Side-chain variation in a minibinder against Phosducin-like protein 2

The target was the phosducin domain of Phosducin-like protein 2 from Drosophila melanogaster.

Target sequence: QRDKKIDDMSLDELDELEDSEDEAVLEQYRQRRIAEMRATAEKARFGSVREISGQDYVNEVTKAGEGIWVVLHLYANGVPLCALIHHHMQQLAVRFPQTKFVRSVATTCIPNFPEKNLPTIFIYHEGALRKQYIGPLELRGDKLTAEELEFMLGQAGAVPT

Starting binder sequence: SLEEYEREAEEELRNIREALANMTDPDLAEAYIRIITFMAEGDKEDAEDNPELRELYDEVLDEIEEIYEGYKERMAALQ

This is the structural model for those sequences.
């Protein structure tokens, strides 16, 4: 029965070459799995809808990080459908903590944003705008459910299907 | 009327020029232009049965591109 020393045991002589090859393969698999678990945990770091403004747009939306999907809700206070969208997004943010949900008062991002085009949802991935929903008609009006919003986000790629 | 849409488009383009004139962060300017472009494309899509409105919004989209190219040239000259 051989004595395993840290690095020295991984260089054992010919008698243990087969064991070292088997152990090296198992260790490489273990390290890859650990890296996958760490990457998943790092991506699961959100969990709520974050309030931002236009000053935060680049850092929070277009440069949110490699592999990060961002769902941006542009809204105005006093618009009922915007409140409904926010309510749904709060639920979805808890369920999909790997997706970055943010919202901003629209006029802080785009001066004079027309209220008739609110709510607006922009979906970004790695700085690229992948999908947009502008205004109530594209968001199914005041009957939108959280499940319908989840489906729309999933079709765009922002949450798992 | 078309004249009303033209006046609104001219005001919007003026607002875009003023906003970009005050933006020193090229990354924010790019994000702003992407948003404005998507809104104008939406306006064009909403005008699908009105050829004169679609032409107006094509002109708006062209002007937005020219404004953004001018911004990029100005920022490159400051580098």
């Amino acid at each position: 029965q051989r004595d395993k020393k840290i690095d020295d045991m991984s260089l054992d002589e010919l008698d243990e070459l087969e064991d070292s090859e088997d152990e090296a393969v198992l260790e490489q698999y273990r390290q890859r799995r650990i890296a996958e678990m760490r990457a998943t945990a790092e991506k699961a770091r959100f969990g709520s809808v974050r309030e931002i403004s236009g000053q935060d747009y680049v850092n929070e939306v277009t440069k949110a990080g490699e592999g990060i999907w961002v769902v941006l809700h542009l809204y105005a206070n006093g618009v009922p459908l915007c409140a409904l969208i926010h309510h749904h997004m709060q639920q979805l943010a808890v369920r999909f903590p790997q997706t970055k949900f943010v919202r901003s008062v629209a006029t802080t991002c785009i001066p004079n944003f027309p209220e008739k085009n609110l709510p607006t949802i922009f979906i970004y991935h790695e700085g690229a705008l992948r999908k947009q929903y502008i205004g109530p008609l594209e968001l199914r009006g005041d009957k939108l459910t959280a499940e319908e919003l989840e489906f729309m986000l999933g079709q765009a790629g922002a949450v798992p299907t | 009327s078309l004249e009303e849409y033209e006046r609104e488009a001219e005001e919007e383009l003026r607002n875009i020029r003023e906003a970009l004139a005050n933006m020193t962060d090229p990354d924010l300017a790019e994000a702003y232009i992407r948003i404005i472009t998507f809104m104008a494309e939406g306006d064009k899509e909403d005008a699908e049965d009105n050829p004169e409105l679609r032409e107006l919004y094509d002109e708006v989209l062209d002007e937005i591109e020219e404004i953004y190219e001018g911004y990029k040239e100005r920022m490159a000259a400051l580098q």

No binding measurements were involved, and every structure and outcome described here is a prediction.

The first trial introduced D27W+M39Y into helix 2 of the starting binder, which had no reliable placement on the target and hence no assignable contacts. Modeling suggested that the binder lost affinity. The variant could not be placed reliably either, leaving the loss unexplained. The starting design remained the parent, meaning the best design so far and the basis for the next edits.

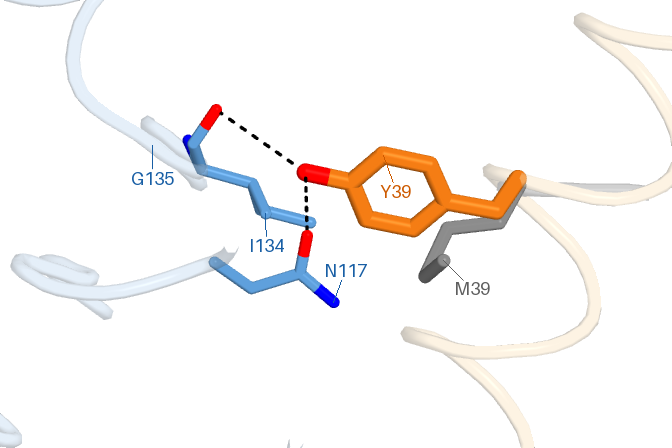
M39Y near target N117, I134 and G135, with the parent laid onto the variant's pose, the old side chain in gray, the new in orange and target residues in blue. Only one of the repeated predictions is pictured each time, with dashes for its possible hydrogen bonds; a bond that most other predictions lack is treated as absent in the text.

The second trial combined F38I+M39Y, again at helix 2 positions without defined partners. In the predictions, the pair appeared to compromise binding. The binder's position was still uncertain, so no contact could account for the result, and the edits were dropped.

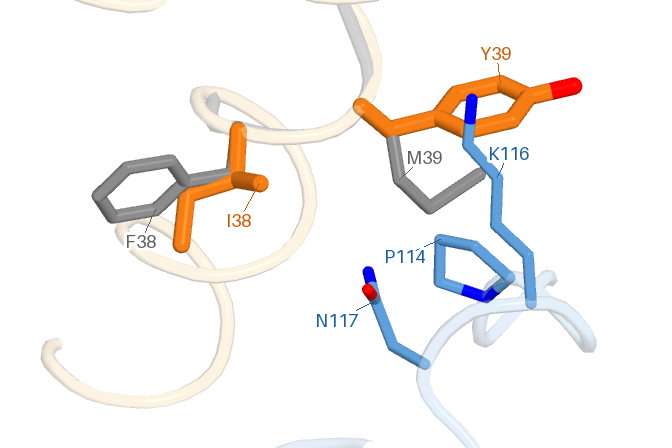
F38I+M39Y near target P114, K116 and N117, with the parent overlaid on the variant's pose.

The third trial made L28R+V60L, in helices 2 and 3 respectively, where neither old residue had assignable contacts. With these edits, the modeled complex seemed far more tightly bound, and the variant became the parent. The binder now adopted a defined pose, in which its R28 hydrogen-bonded to the backbone of target G54 and C109, while its L60 made no lasting contact with the target. Arginine can donate hydrogen bonds to several backbone carbonyls at once, which made it a plausible anchor, although this trial did not separate the two edits.

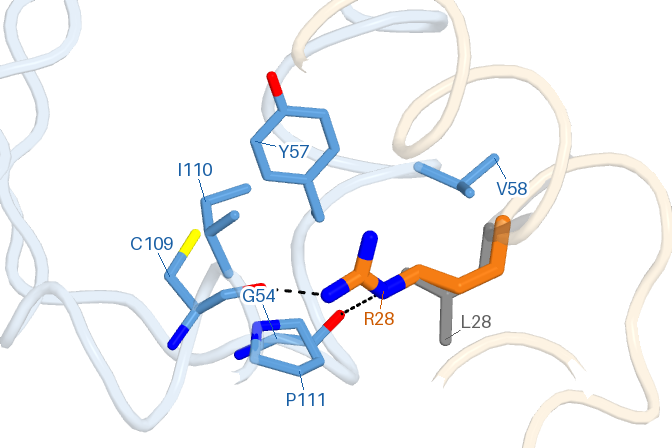
L28R among target G54, Y57, V58 and C109.

In the fourth trial, N15S+Y32I replaced a helix 1 asparagine that lay against target N112 and a helix 2 tyrosine that rested on target I110 and P111. As a result, much of the predicted affinity was lost. Binder S15 hydrogen-bonded to N112, but I32 reached only I110, and binder A19 and M23 also left P111. Uncovering this proline, a good partner for an aromatic ring, may have outweighed the contacts gained elsewhere.

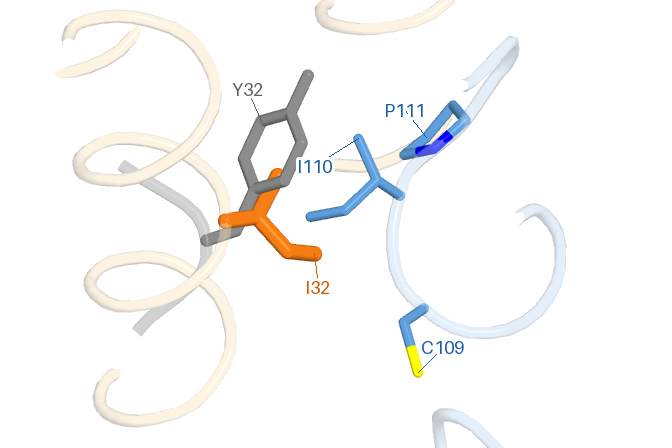
Y32I beside target C109, I110 and P111.

The fifth trial, R28Q, changed only the arginine that bonded to the backbone of target G54 and C109. Modeling indicated a large loss of affinity. Q28 merely grazed target G54 and V58, and binder M23 and M39 lost touch with target P111 and F122, respectively. Glutamine can also donate hydrogen bonds, so the site probably depended on the reach and charged tip of arginine.

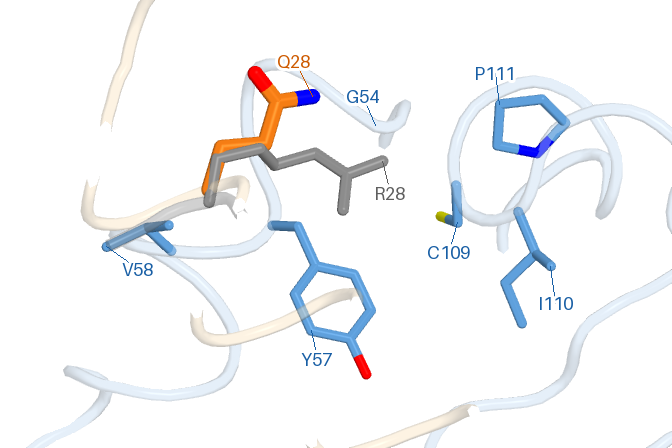
R28Q with target G54, V58 and C109 nearby.

The sixth trial, D27E, lengthened an acidic residue that touched target V58 and formed a salt bridge with target K63. According to the calculations, the edit appeared to weaken binding. E27 preserved both interactions, while binder M39 lost its contact with target I134. The local contacts offered no explanation for the decline.

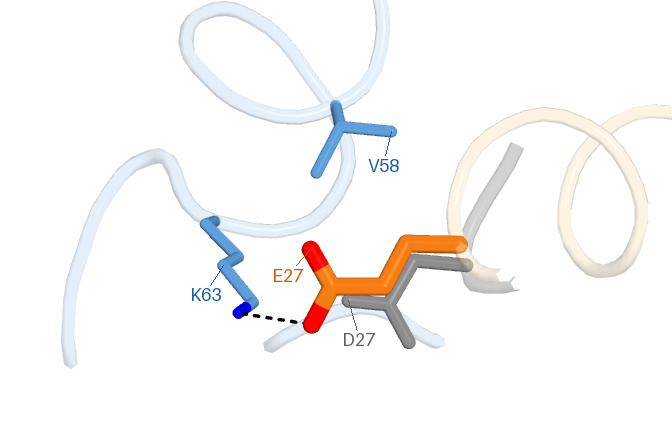
D27E next to target V58 and K63.

The seventh trial, N15S+Y32R, returned to the asparagine beside target N112 and the tyrosine over target I110 and P111. With this pair, the predicted complex seemed far more loosely bound. The binder took a different pose, in which S15 had no stable partner and R32 lay against target I134 and formed a salt bridge with target E138. The new charge pair apparently could not make up for the original arrangement.

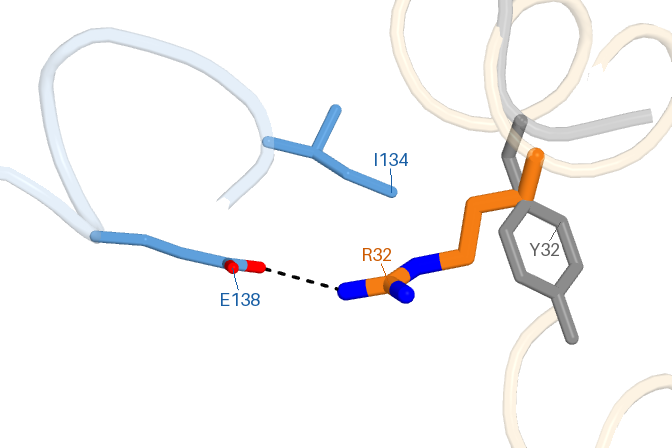
Y32R near target I134 and E138, with the parent superposed on the variant's pose.

In the eighth trial, A31L+M39E altered an alanine that sat against target Y57 and a methionine that contacted target F113, F122 and I134. Computed affinity fell sharply as a result, and the binder no longer had a dependable pose. Leucine may have crowded Y57, and glutamate would be costly to bury among nonpolar side chains, but their effects could not be told apart.

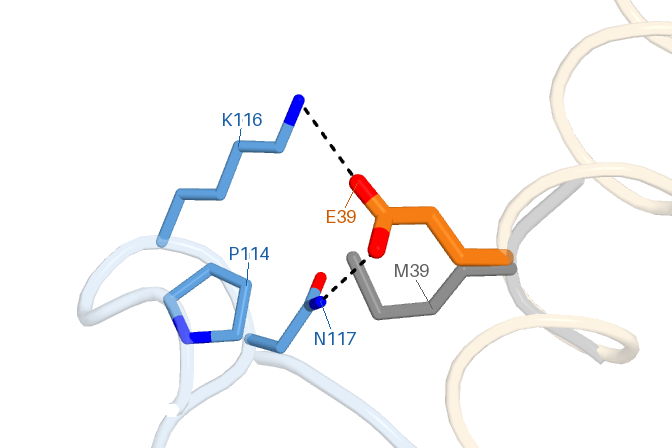
M39E near target P114, K116 and N117, with the parent laid onto the variant's pose.

The ninth trial, R28A+F38W, removed the arginine bonded to target G54 and C109 and enlarged a phenylalanine lying along target strand residues L129, K131 and Q132. Modeling suggested that the binder lost much of its affinity, and no trustworthy pose emerged. Given the result for R28Q, losing the arginine could have been sufficient, although the tryptophan may have contributed.

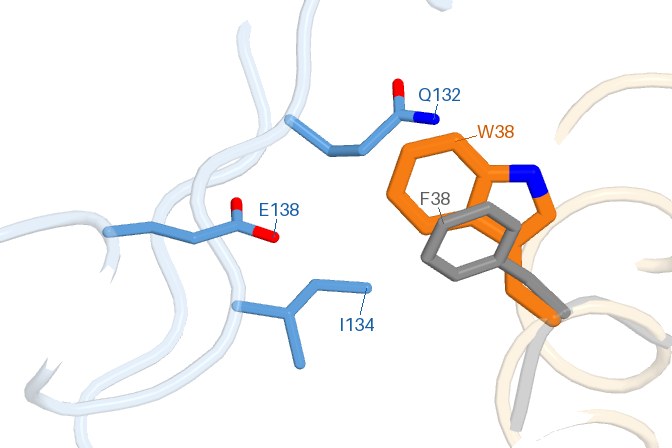
F38W near target Q132, I134 and E138, with the parent overlaid on the variant's pose.

The tenth trial made E12G+R28L. Binder E12, in helix 1, had no persistent target contact, whereas R28 held the target backbone at G54 and C109. In the predictions, the edits appeared to compromise binding severely, and the placement became uncertain. A leucine side chain cannot form hydrogen bonds, and every earlier design with L28 had been similarly unsettled. Glycine may also have destabilized helix 1.

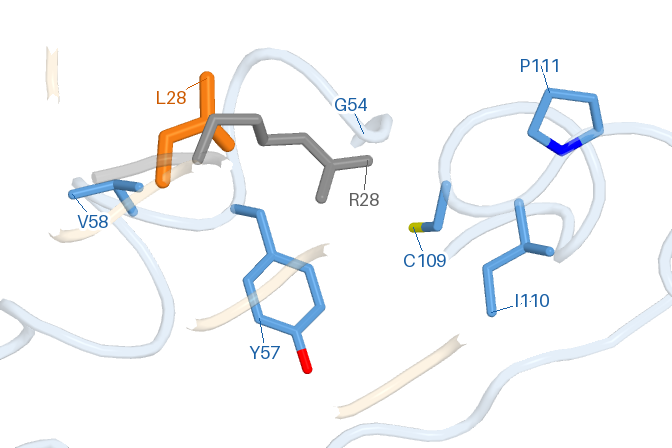
R28L among target G54, Y57, V58 and C109.

The eleventh trial, N15Y+F38W, enlarged both the residue beside target N112 and the ring spanning target L129, K131 and Q132. With these edits, the modeled complex seemed much more loosely bound. Y15 still touched N112, but W38 retained only Q132. Binder M39 shifted from target F122 and I134 toward P114, and binder I35 left target Y57. The added bulk at one or both positions probably displaced helix 2 from its nonpolar seat.

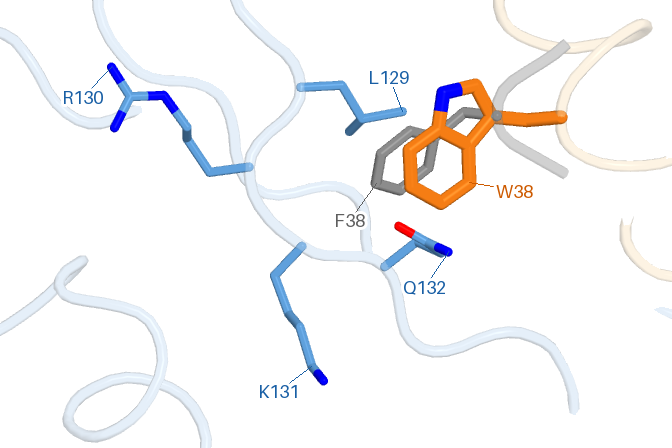
F38W along target L129, R130, K131 and Q132.

In the twelfth trial, A31S added a hydroxyl to the alanine facing target Y57. The result was a large loss of predicted affinity. S31 still met Y57, but binder I35 lost that contact, binder F38 moved from target L129 toward I134, and binder R28 exchanged its bond to the backbone of target C109 for one to T108. These shifts suggested a snug, nonpolar spot where even a small polar addition disturbed the rest of the helix.

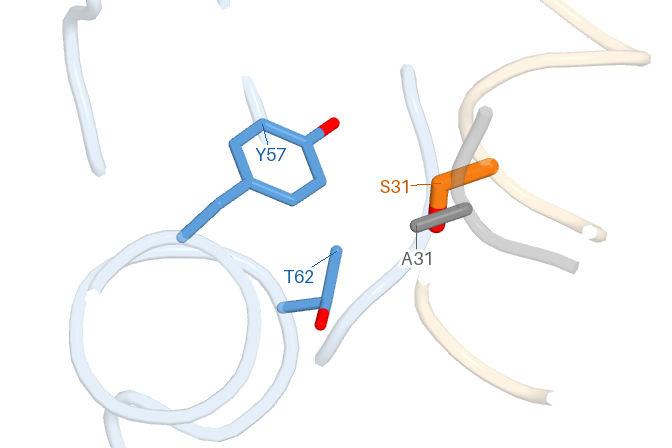
A31S beside target Y57 and T62.

The thirteenth trial, Y32W, exchanged the tyrosine on target I110 and P111 for a larger aromatic residue. Modeling pointed to a steep drop in affinity, and the binder could not be positioned with confidence. Aromatic character alone was apparently insufficient, and the size and shape of tyrosine likely mattered against this target loop.

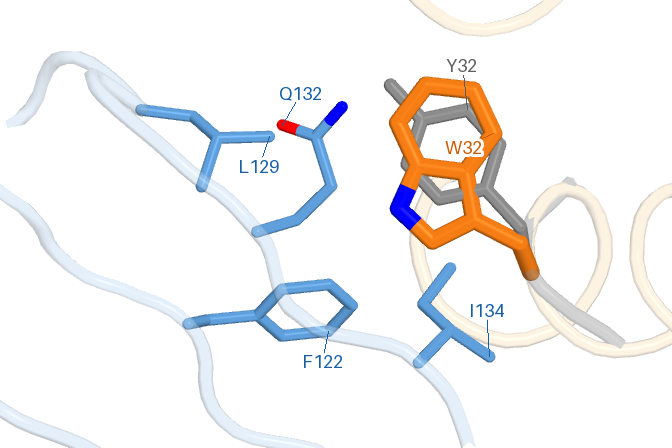
Y32W near target F122, L129, Q132 and I134, with the parent superposed on the variant's pose.

The fourteenth trial, R34Q, replaced a helix 2 arginine that only brushed target G127 and L129. According to the calculations, the edit appeared to boost binding greatly, and it was carried into the new parent. Q34 hydrogen-bonded to the backbone of both residues and lay against L129, while binder N15 gained a hydrogen bond to target N112. The glutamine amide both donates and accepts hydrogen bonds, which probably suited the available backbone groups where this target loop enters a strand.

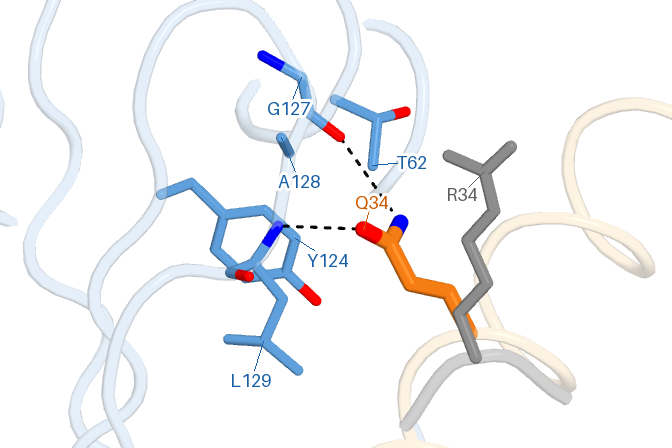
R34Q beside target G127, A128 and L129.

The fifteenth trial applied D27E to this parent, whose aspartate still touched target V58 and paired with target K63. With the edit, the predicted complex seemed about as tightly bound, and the parent was retained. E27 kept both interactions. Binder R28 and Q34 gained contacts with target V58 and A128, respectively, while binder Y32 lost target I110, changes that may have offset one another. The contrast with the sixth trial suggested that the effect of this edit depended on the surrounding sequence.

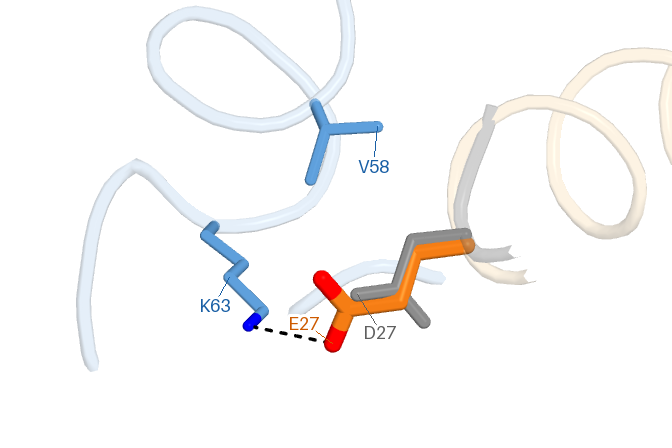
D27E with target V58 and K63.

In the sixteenth trial, M39Y replaced the methionine lying among target F113, F122 and I134. Predicted affinity was lost as a result. Y39 kept those partners, added target P114 and N117, and hydrogen-bonded to target T120, while binder D43 formed a salt bridge with target K116. However, binder Q34 lost its bonds to the target backbone, and binder N15 its bond to target N112. Accommodating the rigid ring probably cost more at these sites than it returned locally.

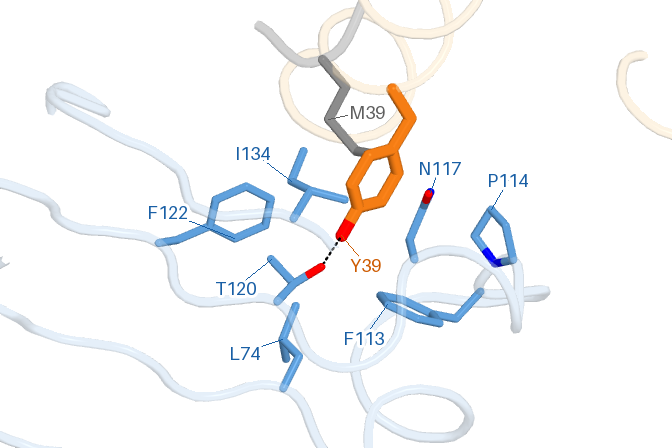
M39Y among target F113, P114, N117, T120, F122 and I134.

The seventeenth trial combined D27E+I35P, altering the aspartate beside target V58 and K63 and an isoleucine that contacted target Y57, I110 and F122. Modeling suggested that the binder gained slightly in affinity, and both edits were kept. E27 maintained the aspartate's interactions, P35 touched I110 and F122 but not Y57, and binder R28 gained contact with V58. Since D27E alone had been about neutral in this parent, the proline probably contributed, alone or together with it. Its compact ring may have fitted well, but proline usually strains a helix, and the contacts did not clearly explain the small gain.

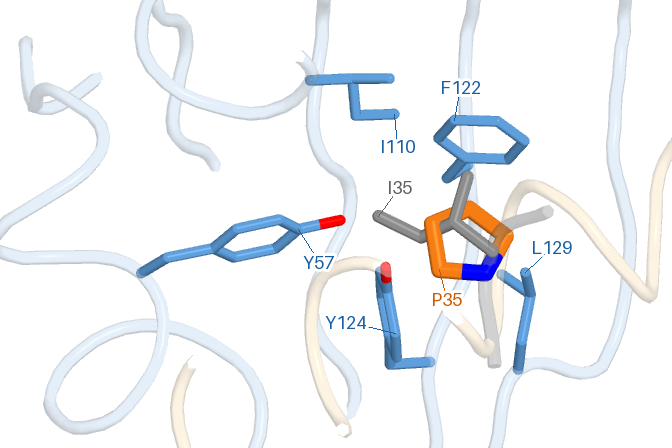
I35P among target Y57, I110 and F122.

This variant, L28R+V60L+R34Q+D27E+I35P, was the best overall, with a confidently modeled interface and far better predicted binding than the starting design.

Final binder sequence: SLEEYEREAEEELRNIREALANMTDPERAEAYIQPITFMAEGDKEDAEDNPELRELYDELLDEIEEIYEGYKERMAALQ

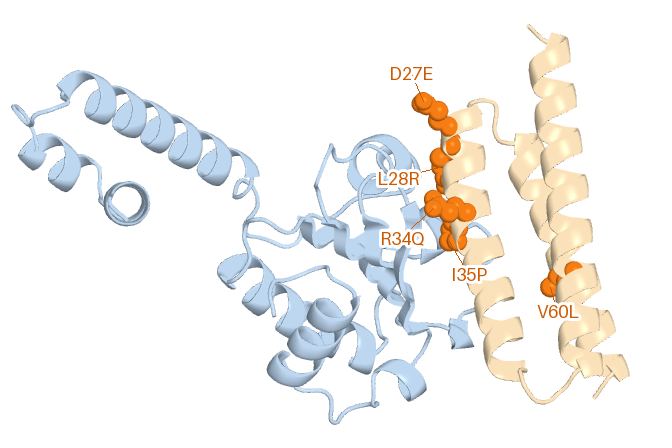
The whole final complex, with the target in pale blue, the binder in pale orange and side chains that differ from the start as orange spheres.

Taken together, the predictions favored an interface carried by binder helix 2, with polar side chains matched to the target's backbone. These were arginine at position 28, reaching target G54, T108 and C109, and glutamine at 34, bonding to target G127 and L129. Around them, the models preferred closely fitted packing: alanine at 31 against target Y57, tyrosine at 32 over target I110 and P111, and flexible methionine at 39 among target F113, F122 and I134. Phenylalanine at 38 lay along the target strand from L129 to Q132, although it was never varied alone. Position 35 accepted isoleucine or proline against target I110 and F122, and either acidic residue at 27 paired with target K63, their relative merit depending on context.

The predictions disfavored replacing binder R28 with shorter, neutral residues, adding a hydroxyl or probably bulk at 31, exchanging the tyrosine at 32, and placing tyrosine at 39. Tryptophan at 38 and glutamate at 39 were also suspect, on the weaker evidence of paired edits. More generally, the models favored preserving the hydrogen bonds to the target backbone over adding contacts with larger side chains.